Changing a minibinder against a bacterial GNAT family N-acetyltransferase

Target sequence: MSSEIQIRPALAGDADVIARFNALLAWETEGLRLEPETVLAGVRTALADPAKGRYFVAEHSGLVVGQLMHTREWSDWRNGDLWWIQSVFVDEPFRGRGVFRALFDHLQALARNDPDVAGLRLYVEHANARAKAVYASLGLRAAHYEVLESVWRNVPTAGASGAGATDSDAGAERLSGRGPGT

Starting binder sequence: GVDLDDVLDELQDILERAIEANEETNPDFVEDLEDILWDYFLFFPNGGPNDEVFDAVERLFDELEELFEEYPGDDNDAFLEELRDLREIFRRLR

The two are predicted to dock like this:
């Protein structure tokens, strides 16, 4: 099974499947219904501009079955980039088959082979001990920082009759930042 | 009483002990077990116990029992029995 998983950079033609995975991730991990046209537009924007982020997809038998994305944070103290792992998703029928390992190993190899990259980061919810244990086994440890934020544009959501995004959607900001289920 | 978090904590303990018991002798088993454990713990539905969460946990037990059956041995047979006992406790929560 895992020997048939191939990782590649995402292409413009992957936009629909990536948007679908982002919607599934938001629903499964946060109970959030993303607005479909907004998420697709955001994915297309990211695919067209590497400065916004880079998606990678996992293929099995010609099907895209998983993904991750990373963004970049410049660290002047390190004279290098920190890559933020985001939007990690494995389609449910392909879980337990090495897709996440292949995605993570590919990203880690790219990061370690790039002399401008100083490390990897991700977000995990405070109470999610199980995801913390998985990432700890992969060498990620808690940082000394807390995240403080002031957000005035909430993630647009679907499913409310006639309503747009509201304050109740504030937690969706982490979908682009990778919740514990990513 | 015993809740879903208690079941998942015990499951994690069983699997970590199984990894330690097999890491020198069955590296392919350890890799397969880690992939199951990581994916289910990373992509586990958030929220309290509901049908979707219980179905995901049933699927997890199916995958684990199948894996342990593929790698028989004194230790793994004992872990498989621990998994089956834990699964019965889980099914009573529903």
């Amino acid at each position: 099974m895992s020997s048939e998983i191939q990782i590649r950079p995402a292409l413009a033609g992957d936009a629909d499947v990536i948007a679908r995975f982002n919607a599934l991730l938001a629903w499964e991990t946060e109970g959030l219904r993303l607005e479909p046209e907004t998420v697709l537009a955001g994915v297309r924007t990211a695919l067209a501009d590497p400065a916004k982020g880079r998606y990678f997809v996992a293929e099995h038998s010609g099907l895209v079955v998983g993904q991750l994305m990373h963004t970049r944070e410049w660290s002047d103290w390190r004279n290098g980039d920190l890559w933020w792992i985001q939007s990690v998703f494995v389609d449910e029928p392909f879980r337990g088959r090495g897709v996440f390992r292949a995605l993570f190993d590919h990203l880690q190899a790219l990061a370690r082979n790039d002399p401008d990259v100083a490390g990897l980061r991700l977000y995990v919810e405070h109470a999610n001990a199980r995801a913390k244990a998985v990432y700890a086994s992969l060498g990620l440890r808690a940082a000394h920082y807390e995240v403080l934020e002031s957000v005035w544009r909430n993630v647009p959501t679907a499913g409310a009759s006639g309503a747009g995004a509201t304050d109740s959607d504030a937690g969706a900001e982490r979908l682009s930042g990778r919740g514990p289920g990513t | 009483g015993v809740d879903l978090d208690d079941v998942l904590d015990e499951l994690q303990d069983i699997l970590e002990r199984a990894i330690e018991a097999n890491e020198e002798t069955n590296p392919d088993f350890v890799e397969d077990l880690e992939d199951i454990l990581w994916d289910y713990f990373l992509f586990f539905p958030n929220g309290g116990p509901n049908d979707e969460v219980f179905d995901a946990v049933e699927r997890l037990f199916d995958e684990l029992e199948e894996l342990f059956e593929e790698y028989p041995g004194d230790d793994n047979d004992a872990f498989l029995e621990e998994l089956r006992d834990l699964r019965e406790i889980f099914r009573r929560l529903r």

Every structure and effect on binding described here comes from computation, with no experiment behind it.

Are L8F, F41E and F43S together expected to increase the binder's affinity for the target?

Prediction: No, a large decrease is expected, so the starting design stays as the reference. Binder L8 in helix 1 and F41 in helix 2 rest against target R130, while F43 fits among target V88, F89, V90 and R95. The mutant has no reliable modelled complex. Losing two aromatic rings plausibly costs nonpolar contact, but no single change can be blamed.

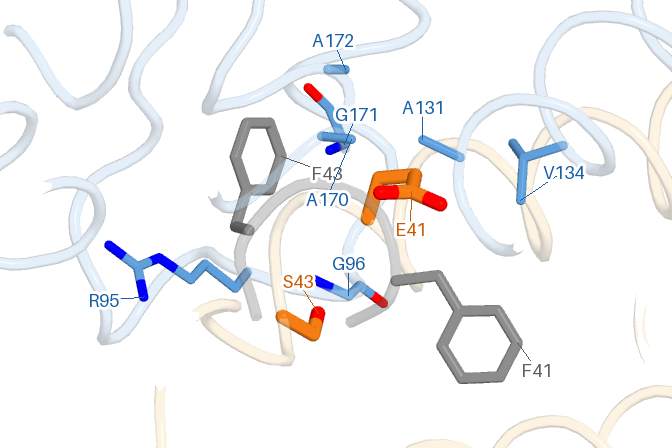
F41E and F43S with target R95, G96, A131 and V134, showing old side chains in gray, new ones in orange and target residues in blue. These views use one predicted model apiece and draw its polar contacts as dashes; a bond that most other predictions lack is treated as absent in the text.

Would L8T, I36V and N46Y strengthen the binder's grip?

Prediction: No, they weaken it. The smaller T8 and V36 still touch target R130 and G96, respectively. In the binder's loop, Y46 keeps a backbone hydrogen bond with target E28 but loses the asparagine's hydrogen bond and packing with T29, which may contribute to the decline.

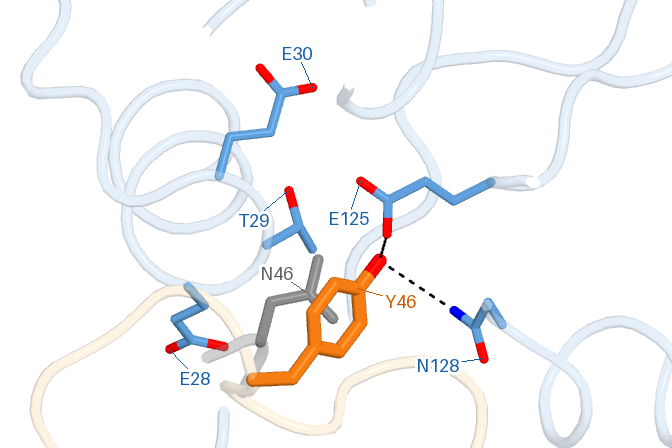
N46Y with target E28, T29, E30, E125 and N128.

What happens to affinity when E34D, L42V and R59M are introduced?

Prediction: Affinity falls steeply, and the mutant cannot be placed with confidence. In the reference, binder E34 forms a salt bridge with target R101, L42 nestles among target F100, A131, V134 and Y135, and R59 in helix 3 only grazes target E92. The shorter aspartate and valine may fail to reach their partners.

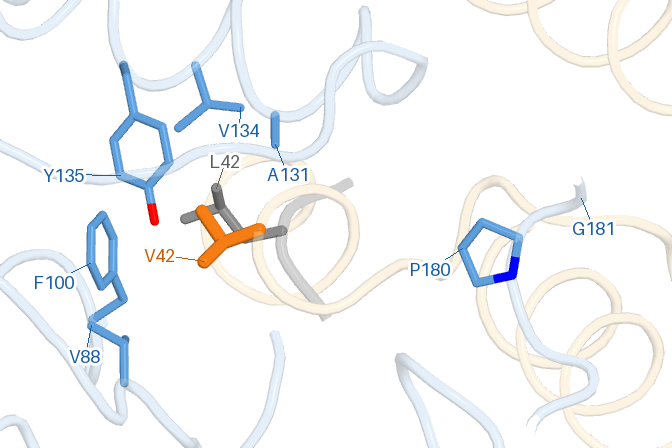
L42V with target V88, F100, A131, V134 and Y135.

Would you expect L8A, D39Y and L42F to destabilise the complex?

Prediction: Yes, it is likely much less stable, and no dependable arrangement emerges. Binder D39 in helix 2 hydrogen-bonds to the backbone of target G96, a job a bulky tyrosine may do poorly. Phenylalanine could crowd the space L42 fills, and alanine offers target R130 less surface.

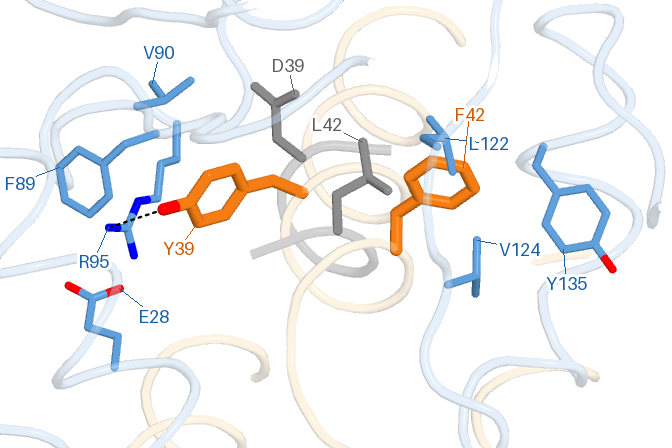
L42F and D39Y with target F89, V90, R95 and Y135.

Are E31Q and F43W expected to increase affinity?

Prediction: No, a decrease is expected. Binder W43 retains the phenylalanine's neighbours, reaches target F100 and hydrogen-bonds to the backbone of target V88. However, the binder's backbone at 31 and 43 loses hydrogen bonds to target R101 and R95, and binder D9 loses its salt bridge with target R130. The larger ring may gain local contact while shifting the rest of the binder.

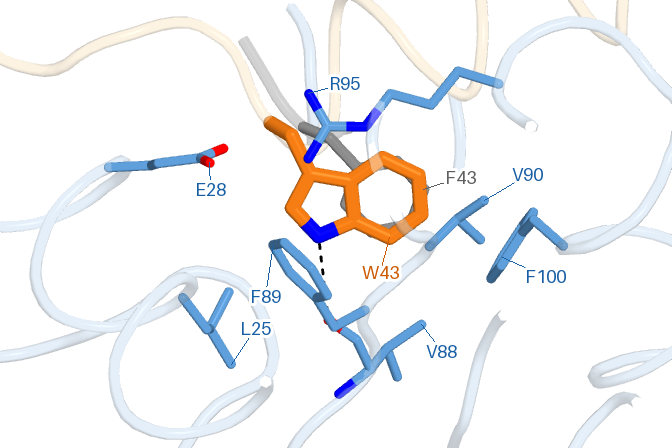
F43W with target V88, F89, V90, R95 and F100.

Would D9Q and L42F tighten the grip?

Prediction: No, they weaken it greatly, leaving no trustworthy model of the complex. Q9 lacks the charge that pairs binder D9 with target R130. Every mutant so far that replaces L42 fares very badly, suggesting that its hydrophobic pocket is particular about shape, though each also carries other changes.

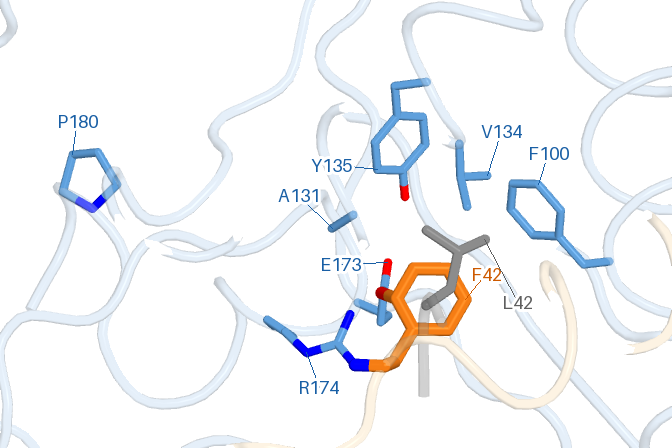
L42F with target F100, A131, V134 and Y135.

What happens to affinity with N46P and A56S?

Prediction: Affinity rises, and this mutant becomes the reference. Binder P46 leaves target E28 and T29 to lie against A127 and N128. In helix 3, where A56 had no lasting contact, the serine hydrogen-bonds to target E92 and R95. Binder D39 adds hydrogen bonds to the backbone of target R97 and G98, though some bonds elsewhere are lost. A stiffer loop and a new hydroxyl could each help.

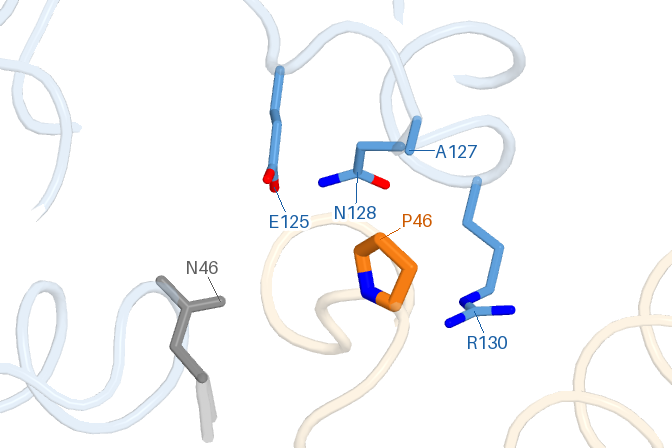
N46P with target E125, A127, N128 and R130, the old binder laid onto the new pose.

Would you expect D9E and E63M to destabilise the complex?

Prediction: Yes, it is likely destabilised. M63 in binder helix 3 now leans on target G96, but E9 loses the salt bridge with target R130 despite keeping its charge. Binder D39 also loses hydrogen bonds to target G98 and V99. Side-chain length at position 9 may matter as well as charge.

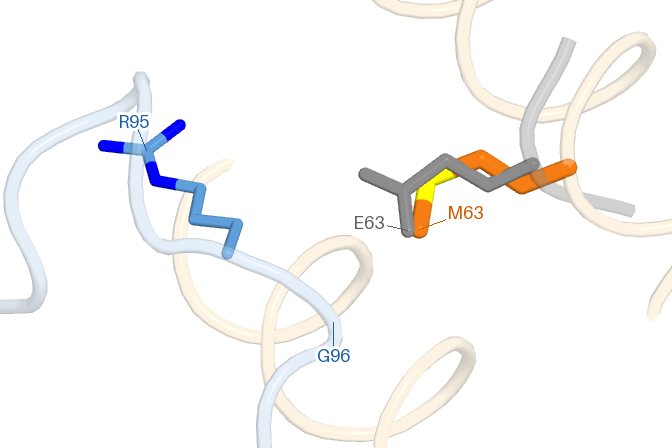
E63M with target R95 and G96.

Are I36Y and Y40F expected to increase affinity?

Prediction: No, essentially no change is expected, and the reference is kept. These helix 2 positions still touch target G96 and R95, respectively, while small gains and losses occur elsewhere. Position 36 seems to tolerate a ring, and the hydroxyl of Y40 appears dispensable.

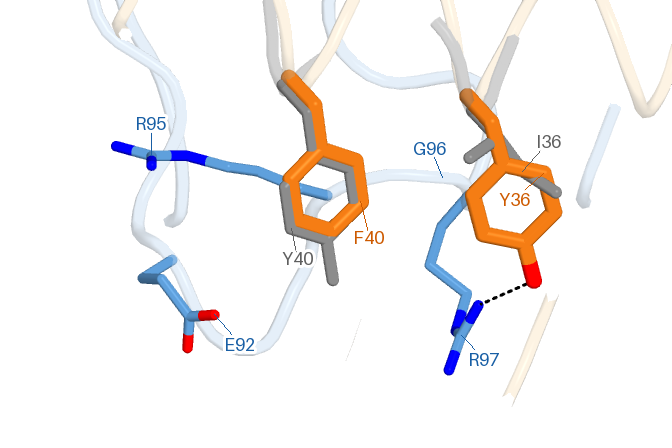
Y40F and I36Y with target E92, R95, G96 and R97.

Would P45H and P46K strengthen the grip?

Prediction: No, they weaken it sharply. The binder's loop rearranges: H45 moves from target E28 and T29 to A127 and N128, losing a backbone hydrogen bond to R130, while K46 moves toward target T29. Target E125 gains a hydrogen bond from H45 and a salt bridge from K46. These attractive contacts may not repay the loss of the prolines' rigidity.

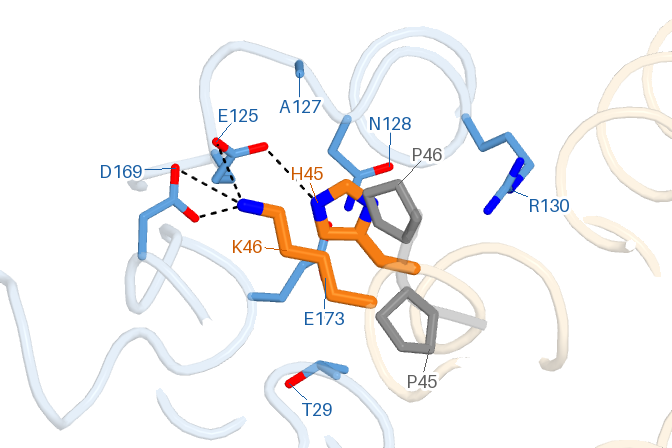
P46K and P45H with target T29, E125, A127, N128 and R130, the old binder laid onto the new pose.

What happens to affinity when Q12M, G48L and R59H are introduced?

Prediction: Affinity rises, and all three changes enter the reference. In helix 1, M12 lies against target R130, which the glutamine hardly reached. In the loop, L48 meets target T29, E30 and G31, where glycine made no lasting contact. H59 trades the arginine's salt bridge with target E92 for a hydrogen bond. Added nonpolar surface is a plausible source of the gain.

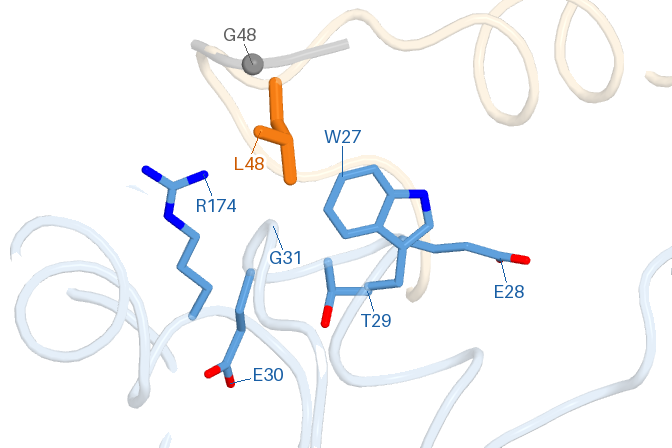
G48L with target E28, T29, E30 and G31.

Would you expect E31R and F41M to destabilise the complex?

Prediction: No, it is likely stabilised, and this mutant is the new reference. Binder R31 packs against target R101 and hydrogen-bonds to it through its own backbone, where E31 had become only a glancing neighbour. That brings two positive charges close, so the result is hard to explain by charge. M41 keeps the contact with target R130, and its flexible chain may fit the arginine better than a ring does.

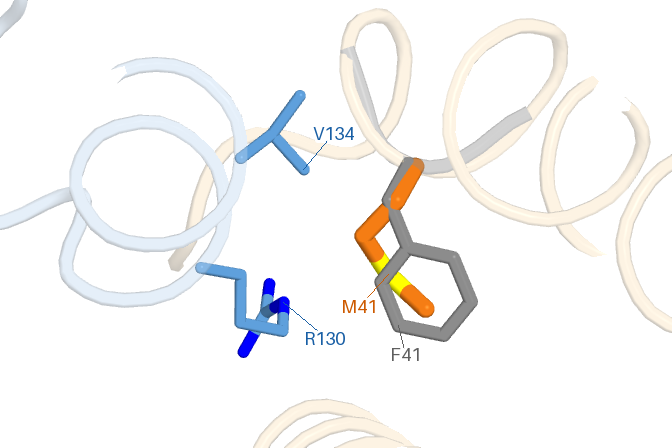
F41M with target R130 and V134.

Are P46S and H59R expected to increase affinity?

Prediction: No, a decrease is expected. Binder R59 restores the salt bridge with target E92, but S46 loses touch with target N128. The hydrogen bond to target R130 also shifts from the backbone of binder F44 to that of P45. A looser loop may be responsible, although the return to arginine could contribute.

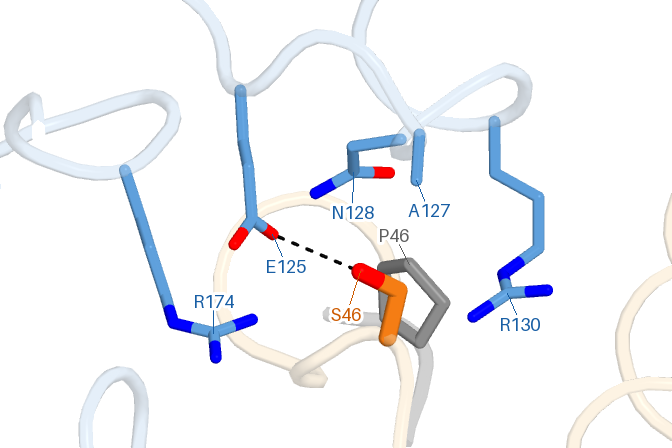
P46S with target E125, A127, N128 and R130.

Would D35E and D39E strengthen the grip?

Prediction: No, they weaken it greatly. Binder E35 keeps the salt bridge with target R101, though binder R31 stops packing against that arginine. D39 hydrogen-bonds to the target backbone all the way from G96 to F100, whereas E39 misses G98, and binder F43 slips away from target V90. The longer acids may push helix 2 out of its best position.

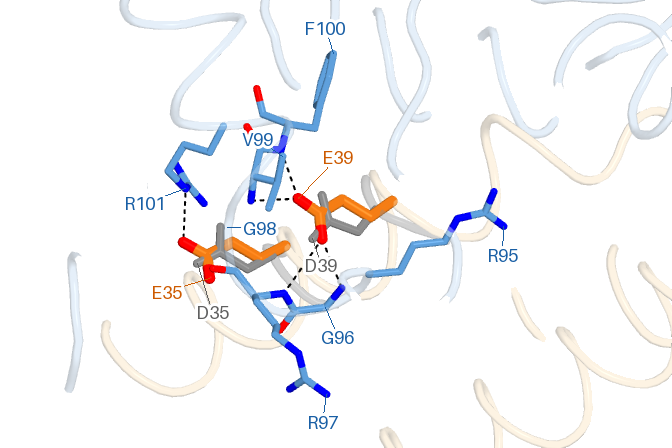
D39E and D35E with target R95, G96, R97, G98, V99, F100 and R101.

What happens to affinity with D39E and L48Q?

Prediction: Affinity falls, so the reference stands. Here E39 keeps the hydrogen bonds from target G96 to F100, so missing bonds at that site cannot explain the drop. Binder Q48 loses the leucine's contact with target E30, and binder M41 and F44 both let go of target R130. Glutamate's extra length may disturb the fit, but neither mutant containing it tests it alone.

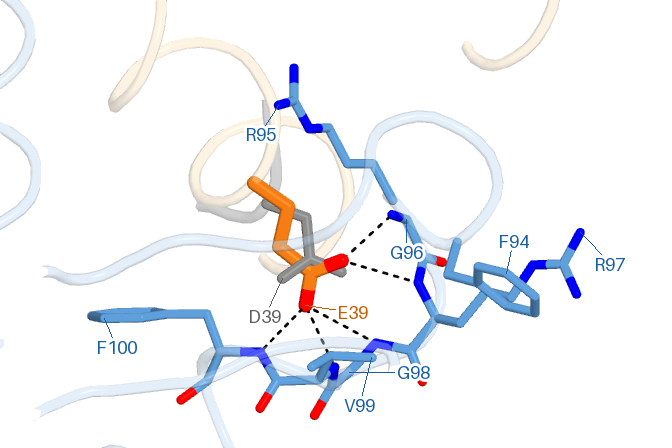
D39E with target R95, G96, R97, G98, V99 and F100.

The best design overall carries Q12M, E31R, F41M, N46P, G48L, A56S and R59H. It is predicted to bind far better than the start, with a confidently modelled interface.

Final binder sequence: GVDLDDVLDELMDILERAIEANEETNPDFVRDLEDILWDYMLFFPPGLPNDEVFDSVEHLFDELEELFEEYPGDDNDAFLEELRDLREIFRRLR

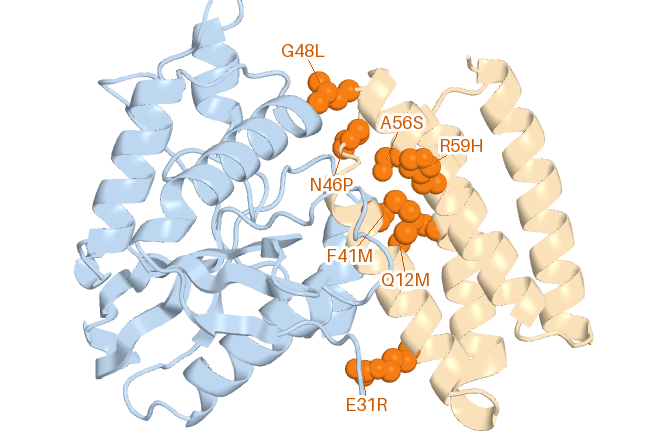
The whole final complex, with the target in pale blue, the binder in pale orange and side chains that differ from the start as orange spheres.

For this target, the predictions favor an interface built on binder helix 2. Position 39 suits a short acid, aspartate, whose carboxylate can accept hydrogen bonds from the target backbone between G96 and F100. Beside it, L42 fills the hydrophobic pocket of target F100, A131, V134 and Y135, and F43 sits against target V88 to V90 and R95. Binder W38, never varied, covers target F100, R101, V134 and L138.

Around this core, the predictions favor pairing the target's arginines with both acids and packing side chains. Target R130 takes binder D5 and D9 along with L8, M12 and M41, while target R101 takes binder E34 and D35, with R31 alongside. They also favor prolines at binder 45 and 46, leucine at 48, and hydrogen-bonding S56 and H59 facing target E92.

The changes to avoid are resizing L42 or F43, altering the length of the interface acids, and trading the loop prolines for polar residues, even when new bonds appear. Because every mutant combines changes, these preferences are inferences rather than isolated effects.